Engineer: The target is a DNA-binding response regulator of the OmpR family from Inhella, possibly just one domain of it: MTLLSLSSADPDLSQLLQAASASGALVAHTSDPEQAQRWLDTLAPDLLLTEASLFARLRTPTCPVLNWTGDARQTRHQLQAWLPALQSSAVVTVLGDVEADLQLGVVRHRTPDGLRRQAAVPAQELRLMIALMRRAGRVVSRGELLDSVWPVHAKPLPRTVDQTVRRLRVGLQPLGLAERLRSLRGLGYRFDPL

The starting binder is a nanobody, numbered sequentially along its chain: DVQLVESGGGSVQAGGSLRLSCAASGRTSIISLMAWFRQAPGKEREFVVAIDLKTGKTSYADSVKGRFTISVDNAKDTVYLQMNSLKPEDTAVYYCAALDLRNQLLGPFQYWGLGTQVTVSS

Predicted complex (target, then binder):
């Protein structure tokens, strides 16, 4: 998926575009409407995100066009229709008694006795956890994890998956969830539901 | 069920000034983007200026920057175009256009005025 962005510089927009790129989108940004028009003519993007006043300078694009108003939360919600991975990692991923909160950088576990525990988990390990939670009970290969968790232009070696899983398991220990993260030799990894 | 009416057009000598008005009526609360376009005889319609009524941000065509200024009277649902240092190449029919942004998707301008003639003689 290719996302073009036409707007003045904005730190909240930059963070949103980084999140879209991390979710697998090819992202190009400019503040120049003439450059944006050249990209529209040559790249055939799937989506344009633009300030309305700058959009008026363009020949009407053939792709959908989202209005950037400066409200990153609203725009993130709108983008979920076009970037399912962004939608799936937006706020909280829930699998029964387990929650992964990408915004707060935590995993939460509600134990059967009603005790709530949480632990901070670094962003890459947390994205890996989310990918496994969404495929709960299924064996996920290293290749599938690479494709799901790392962006196309920054994919690491397959052994980086194993190292990230190892760090994730350490992070899950205080929550009592480490044993539900299964390693299946030669096949991949699985996170077991309740 | 939004109507746009332009006024203020006329004839002026090069170097002169004109002020165009675009009065919106009907369900004006749905309008969030307003723009001026112009069309000279035998040419395609071209962008002049736009204003996002919600953010106040503006965008001008390079050919009019520094000479034209857009402004808004929200109480009257009216947008103005002050045109200074007019040139013969500014001769055109000027159209006001508006777009409803409530659906979060930008598309072709939905509402158009009938236009007002501006003629600049050398």
């Amino acid at each position: 998926m290719t996302l073009l962005s036409l707007s003045s510089a904005d730190p909240d927009l930059s963070q949103l575009l980084q999140a879209a790129s991390a979710s697998g989108a090819l992202v190009a940004h400019t503040s120049d409407p003439e450059q944006a028009q050249r990209w529209l003519d040559t790249l055939a993007p799937d989506l344009l995100l633009t300030e309305a006043s700058l959009f008026a300078r363009l020949r009407t694009p053939t792709c959908p066009v989202l209005n950037w108003t400066g409200d990153a939360r609203q725009t993130r919600h709108q983008l979920q229709a076009w970037l399912p991975a962004l939608q799936s990692s937006a706020v909280v991923t829930v699998l029964g008694d387990v929650e992964a909160d990408l915004q707060l950088g935590v995993v939460r576990h509600r134990t059967p006795d009603g005790l709530r525990r949480q632990a901070a988990v670094p962003a890459q390990e947390l994205r890996l956890m989310i990918a496994l939670m969404r495929r709960a009970g299924r064996v996920v290969s290293r290749g599938e994890l690479l494709d799901s968790v790392w962006p196309v232009h920054a994919k690491p070696l397959p052994r980086t998956v194993d190292q990230t899983v190892r760090r994730l398991r350490v992070g899950l220990q205080p929550l009592g969830l480490a044993e539900r993260l299964r390693s299946l030799r030669g096949l991949g990894y699985r996170f077991d539901p309740l | 069920d939004v109507q746009l009416v332009e006024s203020g057009g006329g004839s002026v000598q090069a170097g002169g000034s004109l002020r165009l008005s675009c009065a919106a009526s009907g369900r004006t609360s749905i309008i969030s983007l307003m723009a001026w376009f112009r069309q000279a005889p035998g040419k395609e319609r071209e962008f002049v200026v736009a204003i996002d009524l919600k953010t106040g941000k503006t965008s001008y065509a390079d050919s009019v920057k520094g000479r034209f200024t857009i402004s808004v009277d929200n109480a009257k649902d009216t947008v103005y175009l002050q045109m200074n240092s007019l040139k013969p190449e500014d001769t055109a029919v000027y159209y006001c256009a508006a777009l409803d942004l409530r659906n979060q998707l930008l598309g072709p301008f939905q509402y158009w005025g009938l236009g007002t003639q501006v003629t600049v003689s050398s």

How does it sit?

Analyst: All structures and binding effects here come from prediction, with no laboratory measurement behind them. The nanobody lies across a target helix spanning A52 to R57 and a strand spanning V65 to N67. Binder L33, F47, S59 and F109 pack along the helix. In CDR3, L106 reaches both helix and strand, L105 rests on target L66, and P108 on target T60. Binder Q104 and L106 make backbone hydrogen bonds to the strand.

There are charged contacts too. Binder K57 forms a salt bridge with target E51. Target R57 pairs with binder D62 and hydrogen-bonds to the backbone of binder Y60. Like charges also come close: binder D62 to target E34, and binder K65 to target R57.

Engineer: What does S59→R, in CDR2, do in the first trial?

Analyst: Predicted affinity falls sharply. The serine packs against target S53 and R57, whereas the arginine variant has no reliable pose. A long, positive side chain may fit poorly beside the target's own arginine, though that is an inference. The starting design remains the incumbent, the best so far.

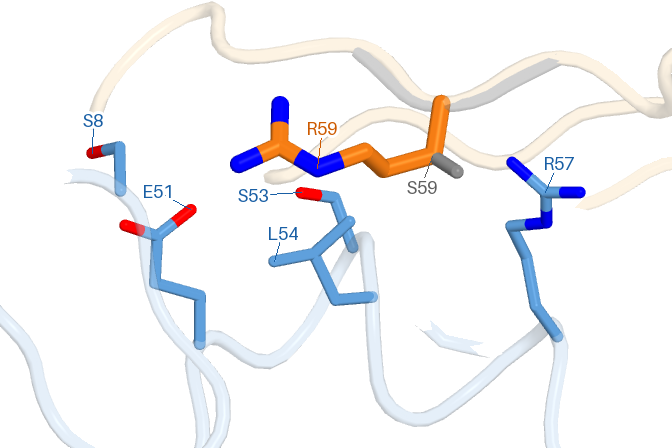
S59→R laid onto the earlier pose near target E51, S53 and R57, with the old side chain gray, the new one orange and target residues blue. Here and below, any dashes link polar atoms that lie close in one sampled model; the description keeps to bonds found in a majority of the models.

Engineer: And L33→D, in CDR1?

Analyst: That is a large predicted loss. Leucine rests on target A52, and with aspartate the binder cannot be placed confidently. An alanine methyl group offers a carboxylate nothing to make up for the water it would shed.

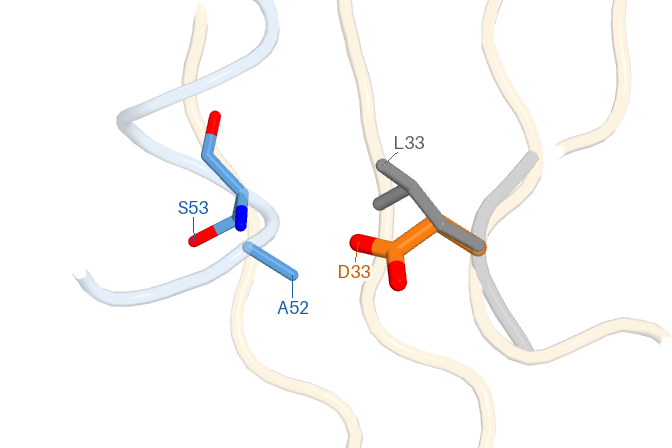
L33→D laid onto the earlier pose beside target A52 and S53.

Engineer: How does S59→T fare?

Analyst: It is predicted to be very harmful. Threonine keeps the hydroxyl and adds only a methyl, yet the serine's packing on target S53 and R57 gives way to an uncertain pose. The space may be too tight for a branched side chain.

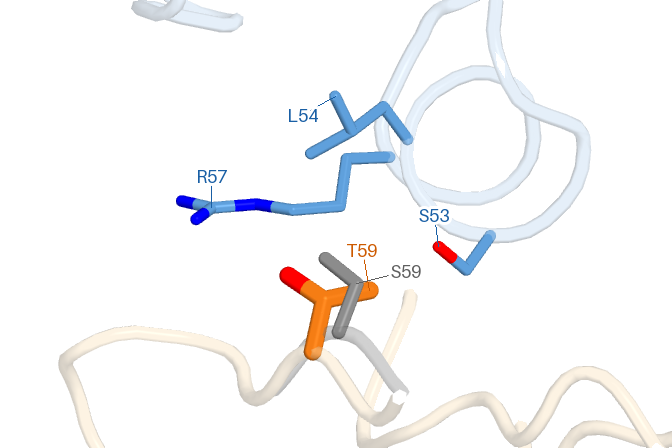
S59→T with target S53, L54 and R57.

Engineer: What about L33→T?

Analyst: Predicted affinity falls steeply, so the starting design stays. No dependable pose replaces the one with leucine on target A52. Threonine is uncharged, so charge alone cannot account for this position's sensitivity. Its polarity and shorter reach may both matter.

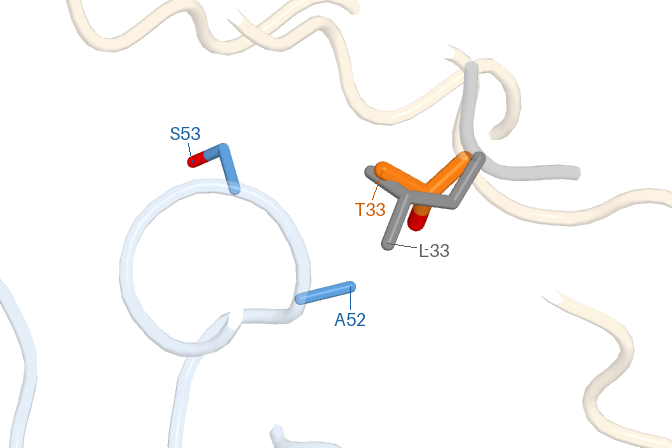
L33→T next to target A52 and S53.

Engineer: What happens with Q104→G, in CDR3?

Analyst: It brings a large predicted gain and becomes the incumbent. Glutamine packs on and hydrogen-bonds to target Q78, and its backbone bonds to that of target N67. Glycine only brushes these residues, along with V65 and L66. The contacts therefore don't explain the gain. Perhaps glycine's backbone freedom lets the loop settle with less strain.

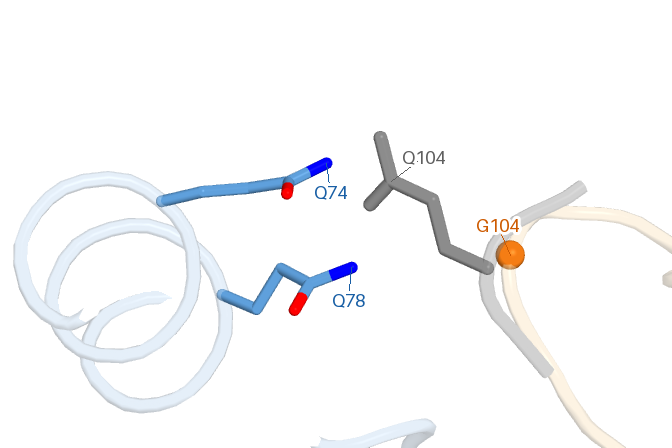
Q104→G near target Q74 and Q78.

Engineer: With that glycine carried forward, what does L99→I do in CDR3?

Analyst: Predicted affinity falls a long way. Both leucine and isoleucine pack on target F55, so no lost contact accounts for it. Isoleucine branches closer to the backbone, which might disturb the base of the loop.

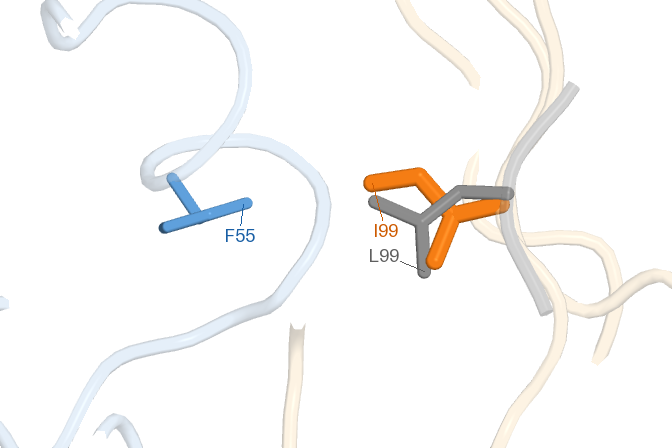
L99→I beside target F55.

Engineer: And S59→G?

Analyst: The predicted loss is large. In the incumbent, serine packs on target S53, and without that side chain the pose becomes unreliable. Since arginine and threonine also fare badly, crowding cannot be the whole story. The site seems to need something small that still fills the space.

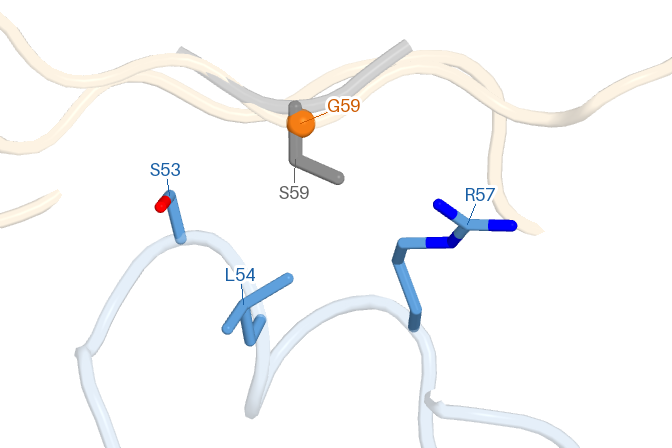
S59→G with target S53, L54 and R57.

Engineer: What about its CDR2 neighbor, with T58→L?

Analyst: The swap is predicted to be harmless, but with no clear gain it isn't kept. Threonine and leucine each just graze target S53. Extra hydrophobic bulk presumably earns little when it finds no surface to cover.

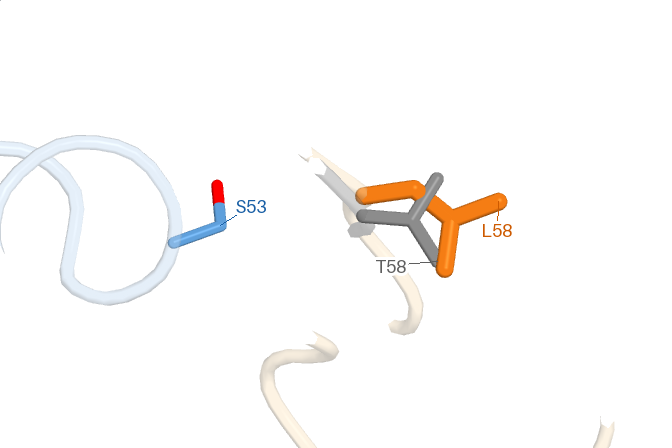
T58→L near target S53.

Engineer: How does D100→E, in CDR3, compare?

Analyst: Predicted affinity rises, and this becomes the incumbent, carrying Q104→G/D100→E. Neither aspartate nor glutamate keeps any steady contact with the target. The charge is the same and the side chain is one methylene longer, so an effect on loop shape is possible, but the contacts offer no explanation.

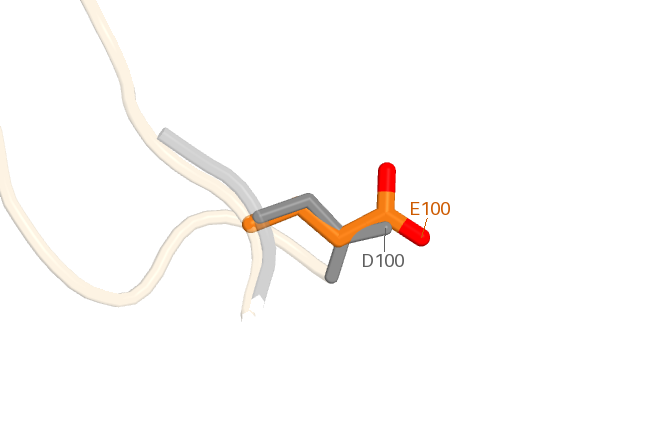
D100→E, with no target residue close enough to draw.

Engineer: What does L105→Y do in the same loop?

Analyst: Predicted affinity is about unchanged, so the incumbent stands. Leucine here only skims target P64, V65, L66 and W82. Tyrosine packs on P64 and L66 and hydrogen-bonds to W82, while binder L101 gains packing on target N67. The ring and hydroxyl suit that patch, yet the added contacts bring no net benefit.

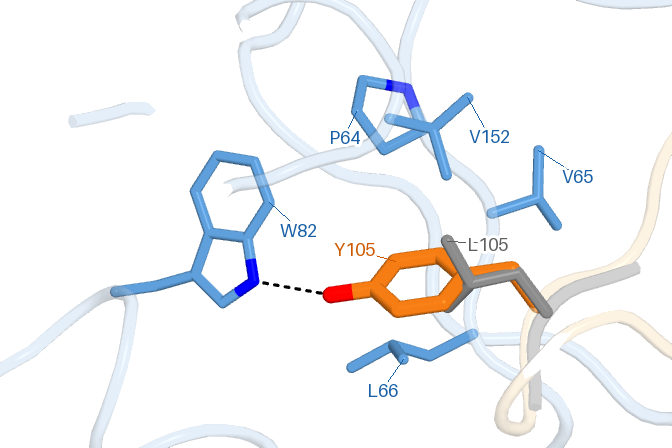
L105→Y with target P64, V65, L66, W82 and V152, the old binder laid onto the new pose.

Engineer: And L33→A, back in CDR1?

Analyst: It is a predicted loss, though not a drastic one. Alanine hardly reaches target A52, where leucine packs, and the interface shifts. Binder A50, S59 and L101 gain contacts with target S53, R57 and N67, respectively. Meanwhile, binder D62 loses its salt bridge to target R57, and binder P108 comes off target T60. Staying nonpolar may preserve a pose, but leucine's reach appears to matter.

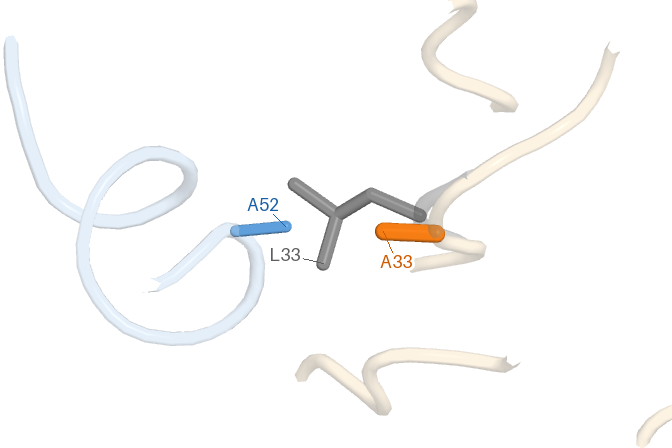
L33→A beside target A52, the old binder laid onto the new pose.

Engineer: What about I30→G, also in CDR1?

Analyst: It is predicted to be harmless and is not adopted. Neither isoleucine nor glycine touches the target consistently, which probably explains why a whole side chain can go with so little effect.

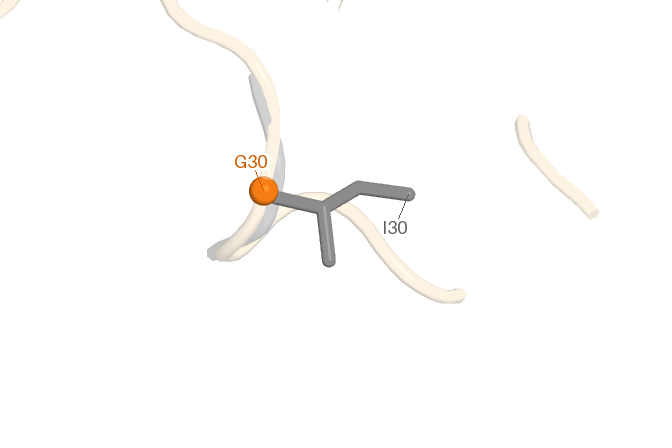
I30→G, with no target residue near enough to show.

Engineer: How does L33→R do?

Analyst: Predicted affinity falls heavily. Leucine's packing on target A52 is replaced by no trustworthy pose at all. With both charges and polar threonine faring badly, and alanine falling short, the likeliest reading is that this spot prefers a sizeable nonpolar side chain.

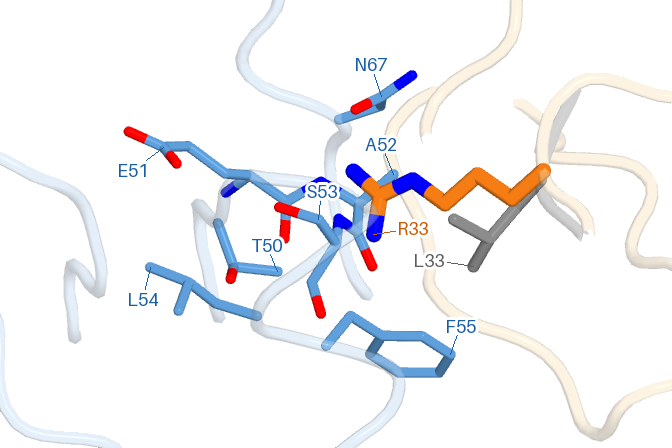
L33→R laid onto the earlier pose, among target residues including E51, A52, S53 and F55.

Engineer: What comes of G107→R, in CDR3?

Analyst: The swap is predicted to be harmful. Arginine makes only glancing contact with target F55, just as glycine does. Binder L101 gains packing on target N67, and binder G104 gains a backbone hydrogen bond to it, but the salt bridge from binder D62 to target R57 disappears. The side chain seems to shift the binder without finding a partner of its own.

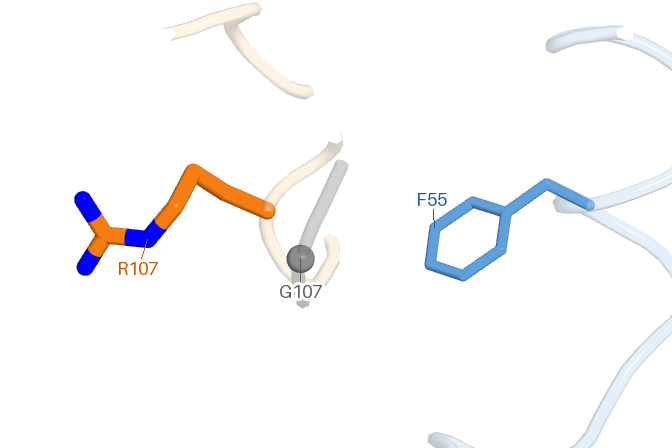
G107→R near target F55.

Engineer: And L99→F?

Analyst: Predicted affinity falls. Leucine packs on target F55, but phenylalanine holds no steady target contact, even as binder G104 gains a backbone bond to target N67. Two aromatic rings can stack only if the geometry allows. Together with the isoleucine result, this suggests that leucine's shape matters beyond its hydrophobicity.

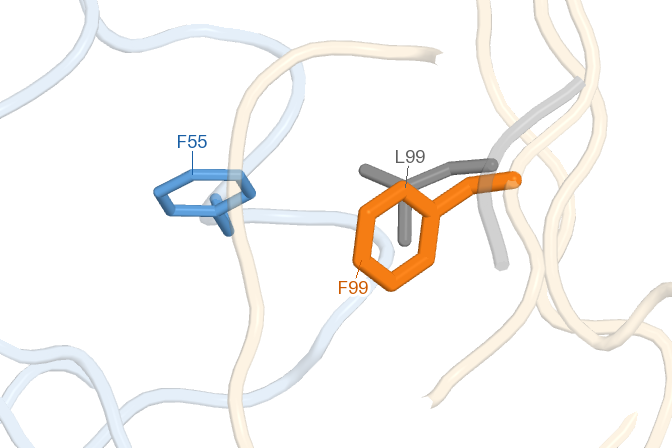
L99→F beside target F55.

Engineer: What does K57→R do in the binder's CDR2?

Analyst: It is predicted to be neutral, so lysine stays. Arginine keeps the salt bridge to target E51, adds packing against that residue and hydrogen-bonds to target S8. The shared positive charge may be what counts, although no uncharged variant tests that.

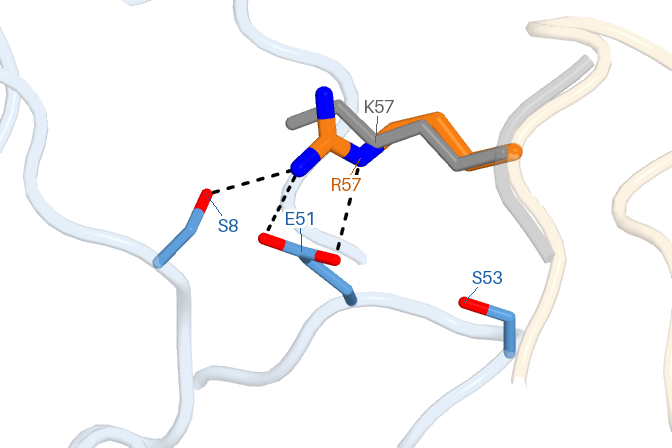
Binder K57→R with target S8, E51 and S53.

Engineer: How about F109→W, in CDR3?

Analyst: That gives a predicted loss. Both rings pack on target A56, so the contacts leave the cause open. Tryptophan's larger ring may be harder to accommodate against the helix.

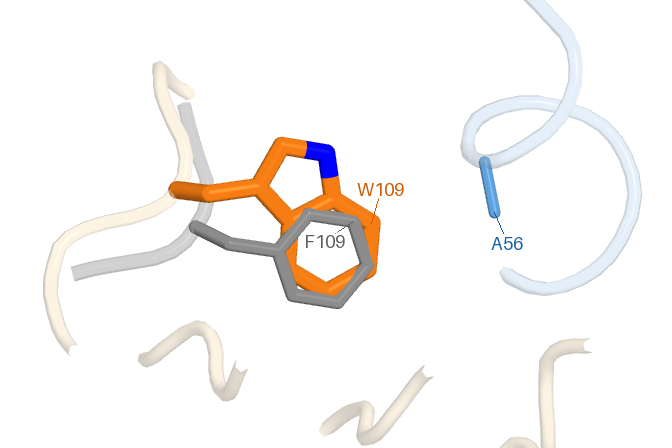
F109→W next to target A56.

Engineer: And G107→F?

Analyst: Predicted affinity falls. Like glycine, phenylalanine scarcely meets target F55. Binder L33, K57 and L101 gain packing on target S53, E51 and N67, respectively, but binder D62 again loses its salt bridge to target R57. Since a charged and an aromatic side chain behave alike, the loop may rely on glycine's small size or flexibility.

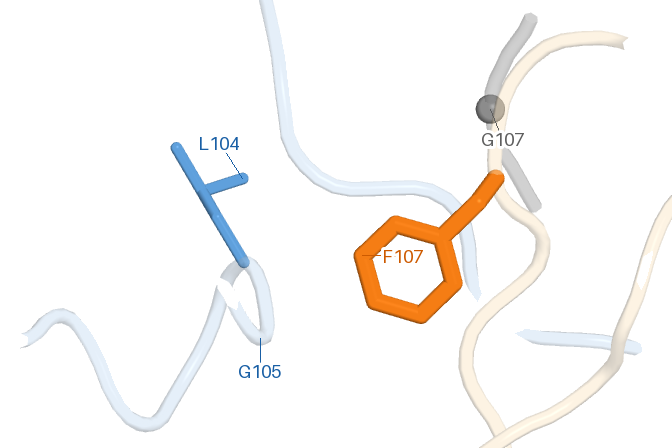
G107→F with target L104 and G105, the old binder laid onto the new pose.

Engineer: Which design comes out best overall?

Analyst: The one carrying Q104→G/D100→E, with a large predicted gain over the start and a confidently modelled interface. Its sequence is: DVQLVESGGGSVQAGGSLRLSCAASGRTSIISLMAWFRQAPGKEREFVVAIDLKTGKTSYADSVKGRFTISVDNAKDTVYLQMNSLKPEDTAVYYCAALELRNGLLGPFQYWGLGTQVTVSS

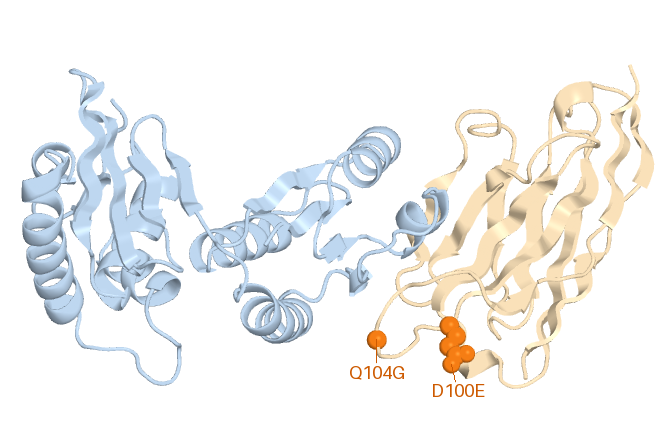
The final complex, with the target pale blue, the binder pale orange and the side chains changed from the start as orange spheres.

Engineer: So what does this target want from a binder?

Analyst: The predictions favor closely fitted packing along the target helix: binder L33 on A52, S59 on S53, L99 on F55 and F109 on A56. That means leucine at 33 and 99, a small serine at 59 and phenylalanine at 109. Every replacement tried at those positions lowers predicted affinity.

Other contacts hold in the final model but are not tested by swaps. Binder L106 spans target A52, F55, V65 and N67, with a backbone bond to V65. Binder F47 covers target A56 and R57, while binder D52, T55 and P108 rest on target A52, T69 and T60, respectively. Binder Y60 and D62 hold target R57, although D62 still lies near the like-charged target E34.

Opposite target E51, lysine and arginine serve about equally at binder position 57. In CDR3, the predictions favor glycine at 104 and 107 and glutamate at 100, probably through loop shape. Binder positions 30, 58 and 105 tolerate the swaps tried. The predictions argue against polar or charged residues at 33, growing or removing the side chain at 59, reshaping 99, and adding bulk at 107 or 109. Extra contacts alone are a poor guide here, since both predicted gains come from residues that touch the target lightly or not at all.